# Tuning a nanobody against a helical DUF1127 surface

The surface this nanobody covers is mostly helical, with acidic side chains set among leucines, valines and alanines. It belongs to a DUF1127 domain-containing protein from Roseobacteraceae. Every structure here is a computed model, and every binding outcome is a prediction drawn from those models, not a measurement.

Target sequence: MAQALNATTQTLGFADRFAEFRKNLADRWARYRVYQETLAELSHLDDRDLLDLGMSRSQIRQVALEAAYGN

Starting nanobody: QVQLVESGGGLVQAGGSLRLACIASGRSLLSISMAWFRQAPGKEREFVAAITKLRDRTYYGESVKGRFTISRDNAKNTVYLQMNRLKPEDTAVYFCAAGVPVPRGIAEEERYNFWGQGTQVTVSS

Predicted starting complex, target first:
């Protein structure tokens, strides 16, 4: 019983590592989606809306990057 | 950098009212949407309300709609949450959050980059 649990634990350990790899990849795609959605939404604002936000059109990409990846 | 400081929490009787305030400081480009979330003990964080800087559009969670009102004072860079007809179920730590405005996902906590420390609201029966 204990040896079977150890083998199961090691197998789950590898499966956990593989699941963690897939999760990390999914997280990277999710952040890219946030970037793209933010970029698209800010890009559709007219110049008056951007002025009201205190933002220039040249800042839109950097703001979208910070929203998605900011640290 | 954006810093958020909540105030106004406390103990209130059921049916009462309370006003929370969140003062934002720092770079305004990263605090365009501001929101309130709450977390009761043993529960996941729940969206309460949000307001966008552009046109002051407001959004509410279903459990608070009609009872809570979010508003913004541009001169003070402060967002308020007026909580009326409070119920014991409203007992939670209330967090102020800020991020870039995306009407899609306005209720998703993962979309907010900056968070306050939280203020406790306790509604006694």
């Amino acid at each position: 019983m204990a040896q079977a649990l150890n083998a199961t634990t090691q197998t789950l350990g590898f499966a956990d590592r593989f699941a963690e790899f897939r999760k990390n990849l999914a997280d990277r795609w999710a952040r890219y989606r946030v970037y793209q959605e933010t970029l698209a939404e800010l890009s559709h604002l007219d110049d008056r809306d951007l002025l009201d936000l205190g933002m220039s059109r040249s800042q839109i990409r950097q703001v979208a990057l910070e929203a998605a990846y900011g640290n | 950098q954006v810093q958020l400081v909540e105030s106004g929490g406390g103990l209130v009787q059921a049916g009462g009212s309370l006003r929370l305030a969140c003062i934002a400081s720092g770079r305004s480009l990263l605090s365009i949407s501001m929101a309130w979330f709450r977390q009761a003990p043993g529960k996941e964080r729940e969206f309460v309300a949000a307001i966008t800087k552009l046109r002051d559009r407001t959004y509410y969670g279903e459990s608070v709609k009609g009872r809570f009102t979010i508003s913004r004072d541009n001169a003070k860079n402060t967002v308020y949450l007026q909580m009326n007809r409070l119920k014991p179920e409203d007992t939670a730590v209330y967090f102020c959050a800020a991020g870039v405005p995306v009407p899609r996902g306005i209720a998703e906590e993962e979309r907010y980059n900056f968070w306050g420390q939280g203020t406790q609201v306790t509604v006694s029966s």

Residues are numbered sequentially along each chain, not by an antibody scheme. At the start, the binder's CDR1 lies against target Leu53, Met55 and Glu66, and CDR2 meets Leu45, Asp49 and Leu53. CDR3 covers target Val34, Glu37, Thr38, Glu41 and Ala67. Each step makes substitutions in the binder and is compared with the parent, the best design so far.

## 1. L54N

Leu54 in CDR2 packs against target Leu45 and Asp49. What is the expected outcome of L54N?

Binding is likely impaired relative to the parent, and the variant has no reliable pose. Asparagine is similar in size but polar, so it probably makes a poor neighbor for target Leu45. Leu54 stays.

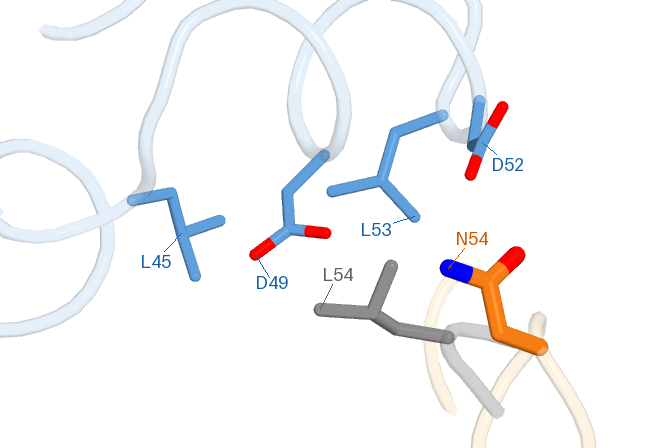
L54N overlaid on the parent's pose near Leu45, Asp49, Asp52 and Leu53, with the old side chain gray, the new one orange and target residues blue. Only one of the repeated predictions is pictured each time, with dashes for its possible hydrogen bonds; the discussion ignores those that don't recur across predictions.

## 2. P103Y

Pro103 in CDR3 rests against target Glu41. How does P103Y affect recognition of the target?

Predicted recognition improves greatly, and this variant becomes the parent. The pose shifts: Tyr103 still packs against target Glu41, but now also hydrogen-bonds to it through the backbone, as do binder Val102 and Arg104. Binder Ile32 gains contact with target Leu42. Proline has no backbone NH and restricts the chain, so removing it plausibly lets the loop settle around the glutamate.

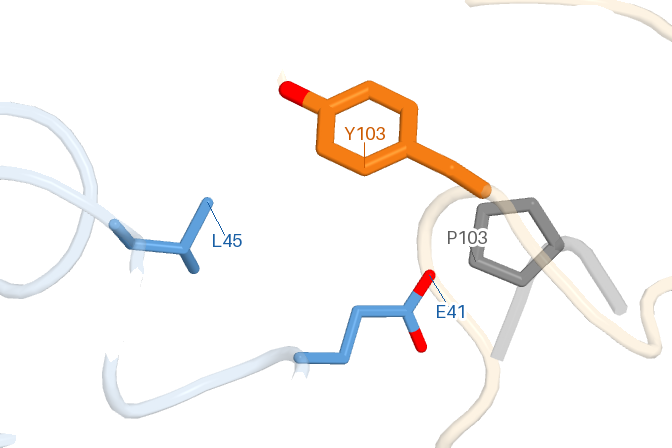
P103Y beside target Glu41 and Leu45.

## 3. R55H

Arg55 in CDR2 forms a salt bridge with target Asp49, though it also sits near the positive Arg48. Does R55H weaken the interaction?

Yes, the predicted interaction weakens sharply, and no convincing complex emerges. Histidine is shorter and mostly neutral, so it probably cannot replace the salt bridge. Arg55 is kept.

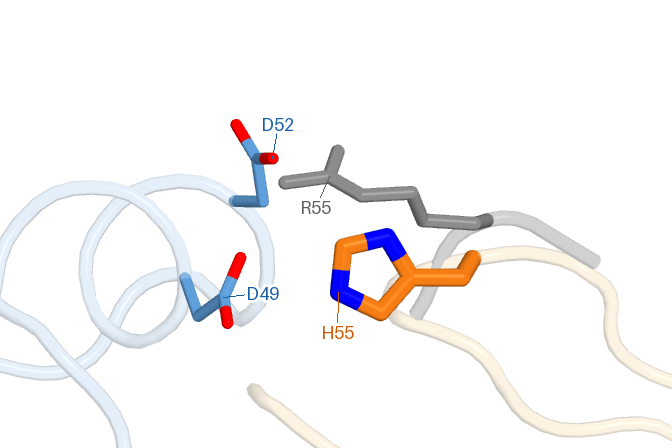
R55H overlaid on the parent's pose, with target Asp49 and Asp52.

## 4. I32F, P101A, V102L and Y103F

Ile32 in CDR1 touches target Leu42 and Leu53. Pro101 grazes target Glu41, while Val102 and Tyr103 pack against it and bond to it through their backbones. How does a variant with I32F, P101A, V102L and Y103F compare in affinity?

It is predicted to fall far short of the parent and is dropped. Its placement is uncertain. Extra bulk or altered loop geometry could be responsible, but no single substitution can be blamed.

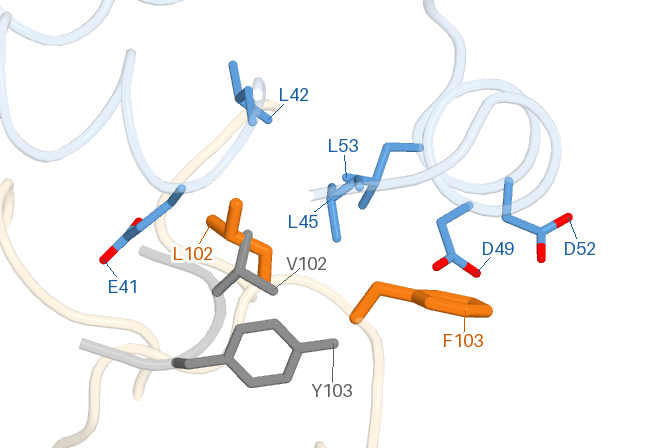
V102L and Y103F with target Glu41, Leu42, Leu45, Asp49, Asp52 and Leu53.

## 5. R111I

Arg111 in CDR3 forms salt bridges with target Glu37 and Glu41, hydrogen-bonds to Thr38 and lies against Val34. Is binding preserved, improved or reduced by R111I?

Predicted binding is greatly reduced, with no dependable pose. Isoleucine might suit the target's valine, but it offers neither charge nor side-chain hydrogen bonds, which this acidic patch seems to need. Arg111 stays.

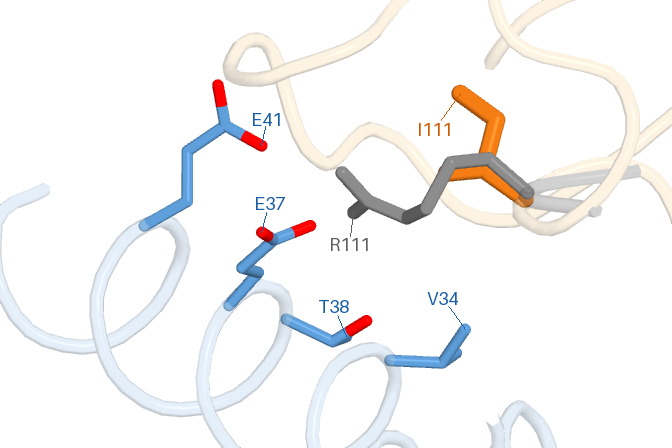
R111I overlaid on the parent's pose, with target Val34, Glu37, Thr38 and Glu41.

## 6. V102N

Val102 meets target Glu41 through both packing and a backbone hydrogen bond. What should we expect from V102N?

Binding is likely much impaired, and the model finds no clear arrangement. Asparagine could in principle make the same backbone bond, which suggests that the nonpolar side chain matters too. The parent stands.

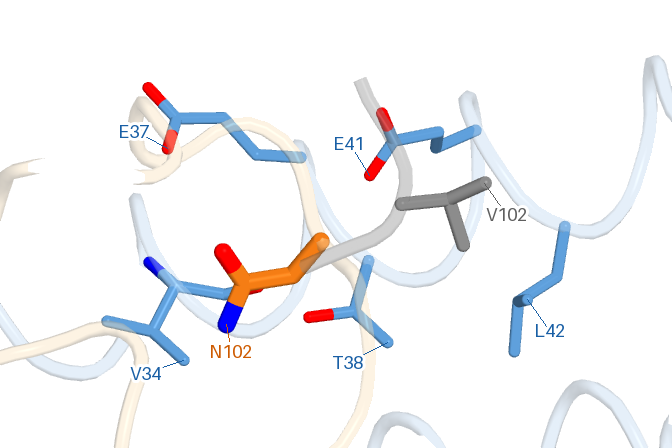
V102N overlaid on the parent's pose, with target Val34, Glu37, Thr38, Glu41 and Leu42.

## 7. L30S, I32F, L54I and R55T

In CDR1, Leu30 rests on target Glu66 and Ala67, and Ile32 on Leu42 and Leu53. In CDR2, Leu54 packs against target Asp49 and Arg55 pairs with its charge. What do L30S, I32F, L54I and R55T together do to recognition?

Predicted recognition suffers badly, and the set is discarded. No trustworthy pose remains. Threonine cannot make the salt bridge, and the other substitutions reshape the packing, but their effects cannot be separated.

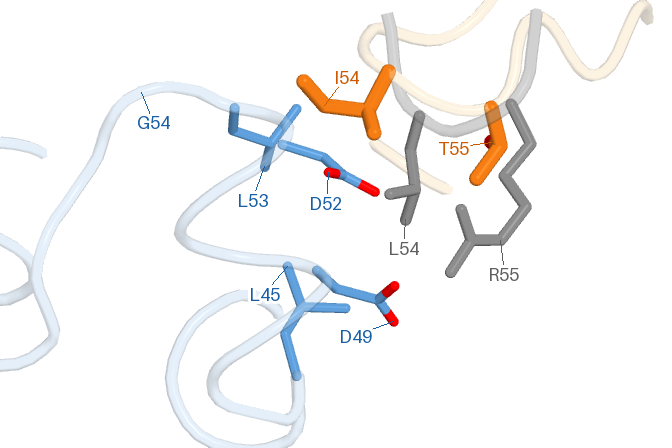
L54I and R55T overlaid on the parent's pose, with target Leu45, Asp49, Asp52, Leu53 and Gly54.

## 8. L30Y, I32L, R111T and N113I

Leu30 and Ile32 supply CDR1 packing, and Arg111 bridges target Glu37 and Glu41. Asn113 touches target Ala67 and hydrogen-bonds to its backbone. Do L30Y, I32L, R111T and N113I weaken the interaction?

Yes, the computed interaction is far weaker, so none is carried forward. The binder has no settled position. Losing Arg111 is a plausible cause given step 5, though the other substitutions may contribute.

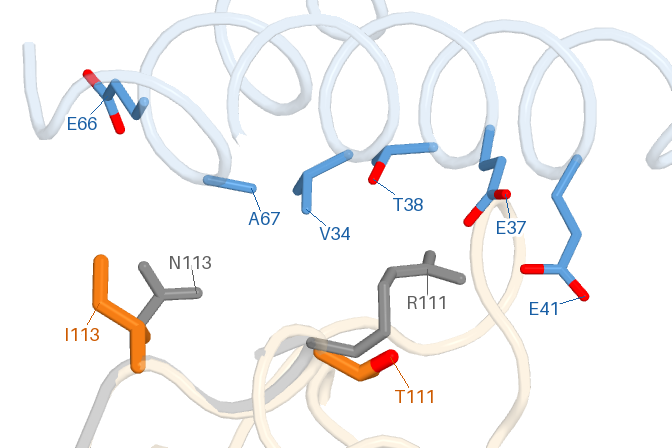
N113I and R111T overlaid on the parent's pose, with target Val34, Glu37, Thr38, Glu41, Glu66 and Ala67.

## 9. L30N

Leu30 lies across target Glu66 and Ala67. How does L30N alone compare with the parent in affinity?

Its expected affinity falls far short, and its pose is unreliable. A polar amide probably cannot replace leucine's packing against the alanine and the carbon stem of the glutamate. Leu30 is retained.

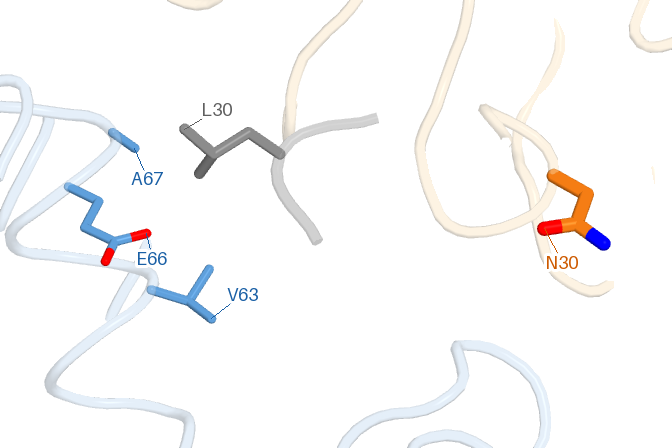
L30N overlaid on the parent's pose, with target Val63, Glu66 and Ala67.

## 10. R104K

Arg104 in CDR3 hydrogen-bonds to target Glu41 through its backbone. Does R104K preserve, improve or reduce binding?

Modeled binding is greatly reduced, and the parent stands. The pose shifts, Lys104 makes no lasting target contact, and binder Tyr103 no longer packs against target Glu41. Keeping the positive charge is evidently not enough, but the contacts do not explain why so mild a change moves the binder.

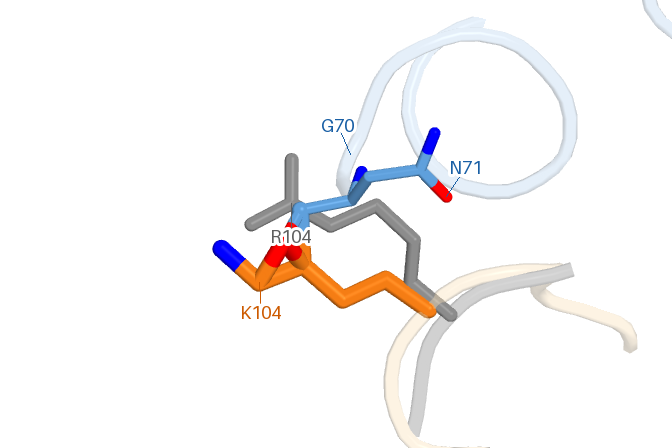
R104K with the parent overlaid on the new pose, showing target Gly70 and Asn71.

## 11. L30T

Leu30 still rests on target Glu66 and Ala67. What outcome is expected for L30T?

Binding is likely far poorer than the parent's, with no credible pose. Threonine is shorter, branches near the backbone and carries a hydroxyl, so it probably covers this spot poorly. It is not kept.

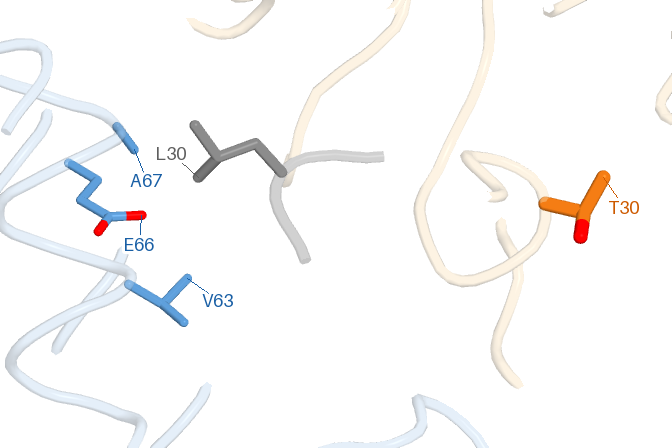
L30T overlaid on the parent's pose, with target Val63, Glu66 and Ala67.

## 12. R57S, Y103G, A107E and E109P

Arg57, Ala107 and Glu109 make no consistent target contact, whereas Tyr103 packs against and bonds to target Glu41. How does recognition respond to R57S, Y103G, A107E and E109P?

Predicted recognition suffers severely, and the variant is set aside. Gly103 only brushes target Glu41, binder Ile32 loses target Leu42, and the other new residues remain out of contact. Losing the tyrosine is the natural suspect, although Glu107 and Pro109 could also disturb the loop.

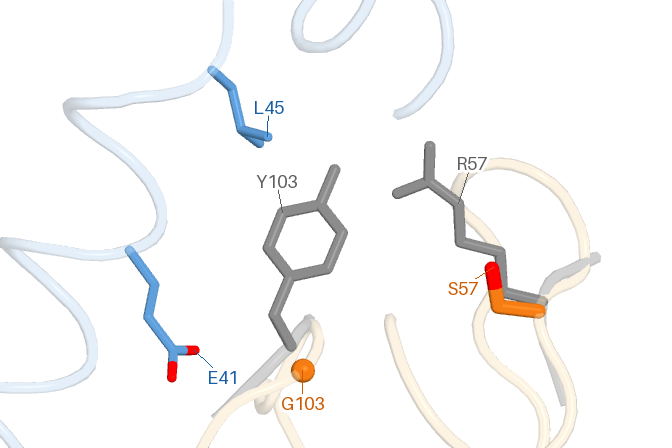
Y103G and R57S, with target Glu41 and Leu45.

## 13. V102H

Val102 sits against target Glu41, bonded to it through the backbone. Does V102H weaken the interaction?

Yes, it is predicted to weaken it greatly, leaving no well-defined complex. Histidine, like asparagine in step 6, brings polar atoms to a position that appears to prefer an aliphatic side chain. The parent is unchanged.

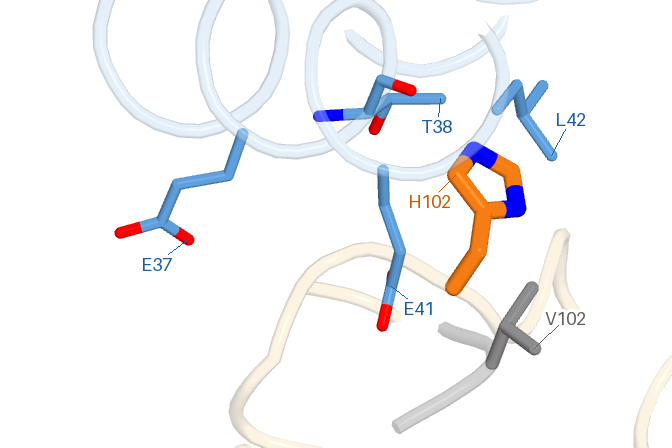
V102H overlaid on the parent's pose, with target Glu37, Thr38, Glu41 and Leu42.

## 14. L30R

Leu30 touches target Ala67 and the acidic Glu66. How does the L30R variant compare in affinity?

It falls far short of the parent in the prediction and is dropped. Arginine could in principle pair with the glutamate, but no reliable pose supports that. Compact nonpolar packing seems to count for more here than complementary charge.

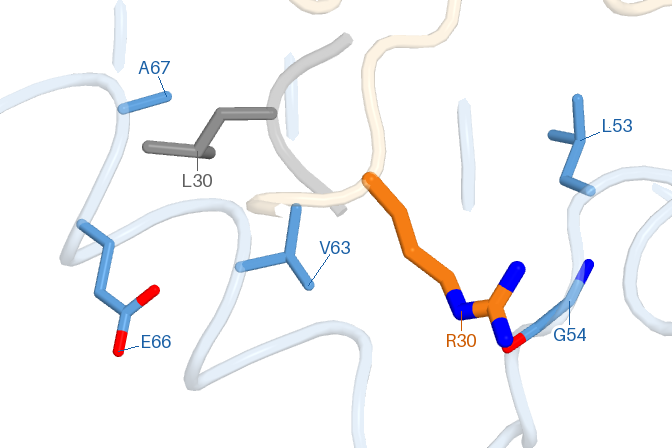
L30R overlaid on the parent's pose, with target Leu53, Gly54, Val63, Glu66 and Ala67.

## 15. L30K

With Leu30 packed on target Glu66 and Ala67, is binding preserved, improved or reduced by L30K?

Expected binding is sharply reduced, and the placement is again uncertain. Lysine has a hydrocarbon stem, but a flexible chain with a charged tip is probably a poor stand-in for leucine's branched end. Leu30 stays.

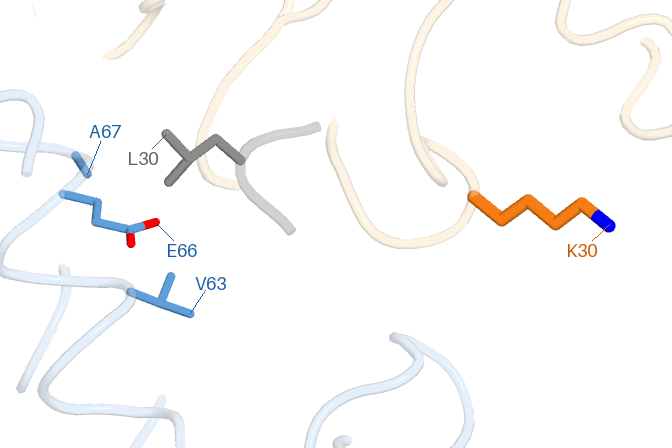
L30K overlaid on the parent's pose, with target Val63, Glu66 and Ala67.

## 16. V102L, R104S, E110R and N113L

Val102 and Arg104 bond to target Glu41 through their backbones, Glu110 skims target Arg31 and Val34, and Asn113 bonds to the backbone of target Ala67. What is the expected outcome of V102L, R104S, E110R and N113L?

Binding is likely improved, and this variant becomes the parent. Leu102 keeps its backbone bond and now packs against target Leu45. Ser104 keeps its backbone bond too, and adds a side-chain hydrogen bond to target Glu41. Arg110 forms a salt bridge with target Glu37, while binder Glu108 no longer sits near that like charge.

There are losses as well. Leu113 gives up the hydrogen bond and only grazes the target from Glu66 to Gly70, and binder Ile32 leaves target Leu42. Better charge matching and a longer nonpolar reach plausibly outweigh these, but no substitution can be credited alone. V102L also appears in the unsuccessful step 4, so context matters.

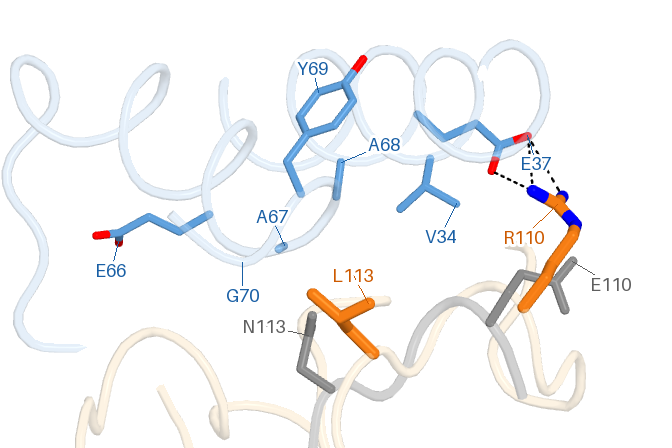
N113L and E110R with target Val34, Glu37, Glu66, Ala67, Ala68, Tyr69 and Gly70.

## 17. L30A

In the new parent, Leu30 still covers target Glu66 and Ala67. How does L30A affect recognition?

Predicted recognition suffers greatly, so Leu30 remains. Ala30 touches the same residues, but binder Arg111 loses its packing on target Val34 and its hydrogen bond to Thr38. Leucine's bulk may help seat the whole binder, so being nonpolar is apparently not sufficient.

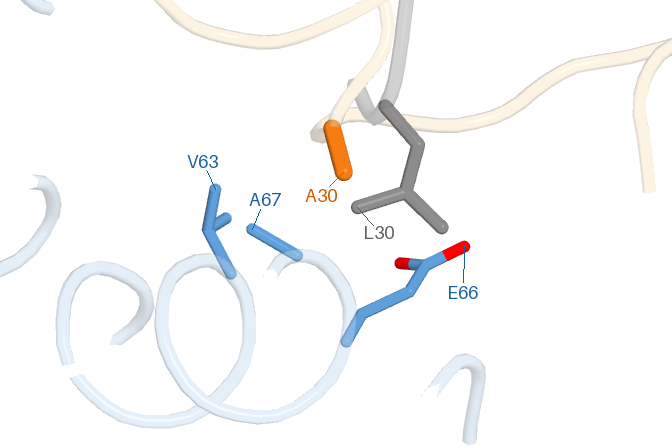
L30A with target Val63, Glu66 and Ala67.

## 18. Y103P

Tyr103 now packs against target Glu41 and Leu45 and keeps its backbone bond to Glu41. Does Y103P weaken the interaction?

Yes, the modeled interaction is much weaker, and Tyr103 stays. Pro103 has no stable target contact. Binder Leu102 and Leu113 pick up packing on target Glu41 and Ala67 respectively, but binder Arg111 loses target Val34, and Arg110 approaches the like-charged target Arg33. This mirrors step 2: proline lacks both the backbone NH and the aromatic ring, and probably both matter.

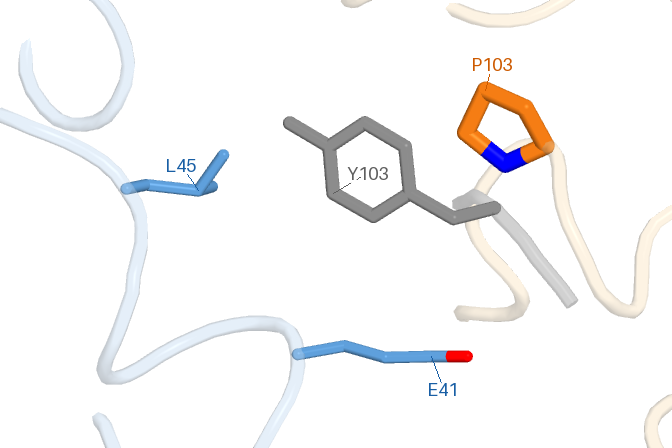
Y103P with target Glu41 and Leu45.

## The resulting design

The best design comes from step 16 and carries V102L, P103Y, R104S, E110R and N113L, all in CDR3. It is predicted to bind far better than the start, although confidence in its modeled interface is only moderate.

Final nanobody: QVQLVESGGGLVQAGGSLRLACIASGRSLLSISMAWFRQAPGKEREFVAAITKLRDRTYYGESVKGRFTISRDNAKNTVYLQMNRLKPEDTAVYFCAAGVPLYSGIAEERRYLFWGQGTQVTVSS

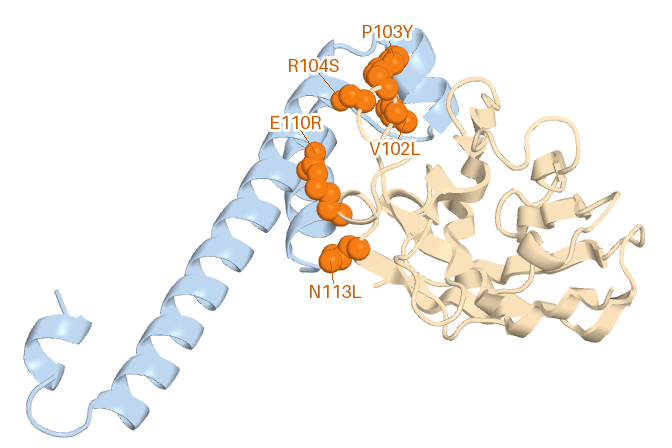
The whole final complex, with the target pale blue, the binder pale orange and side chains that differ from the start as orange spheres.

## What this target wants

The predictions favor a CDR3 whose backbone hydrogen-bonds to target Glu41 from positions 102 to 104. The best combination is an aliphatic residue at 102 and tyrosine at 103, both reaching target Leu45, with serine at 104. Binder Arg111 bridges target Glu37 and Glu41, supported by Arg110 at Glu37, and binder Arg55 pairs with target Asp49.

Elsewhere, the models favor nonpolar packing, with binder Leu30 on target Glu66 and Ala67, and binder Leu54 on target Leu45 and Asp49. Binder Leu29, Ile32 and Val100 add packing and Arg27 pairs with target Glu66, but none of these is tested alone.

The predictions argue against proline at 103, lysine at 104, polar residues at 54 or 102, and giving up the arginines at 55 or 111. They also disfavor small, polar or positive replacements for Leu30, even with a target glutamate next door.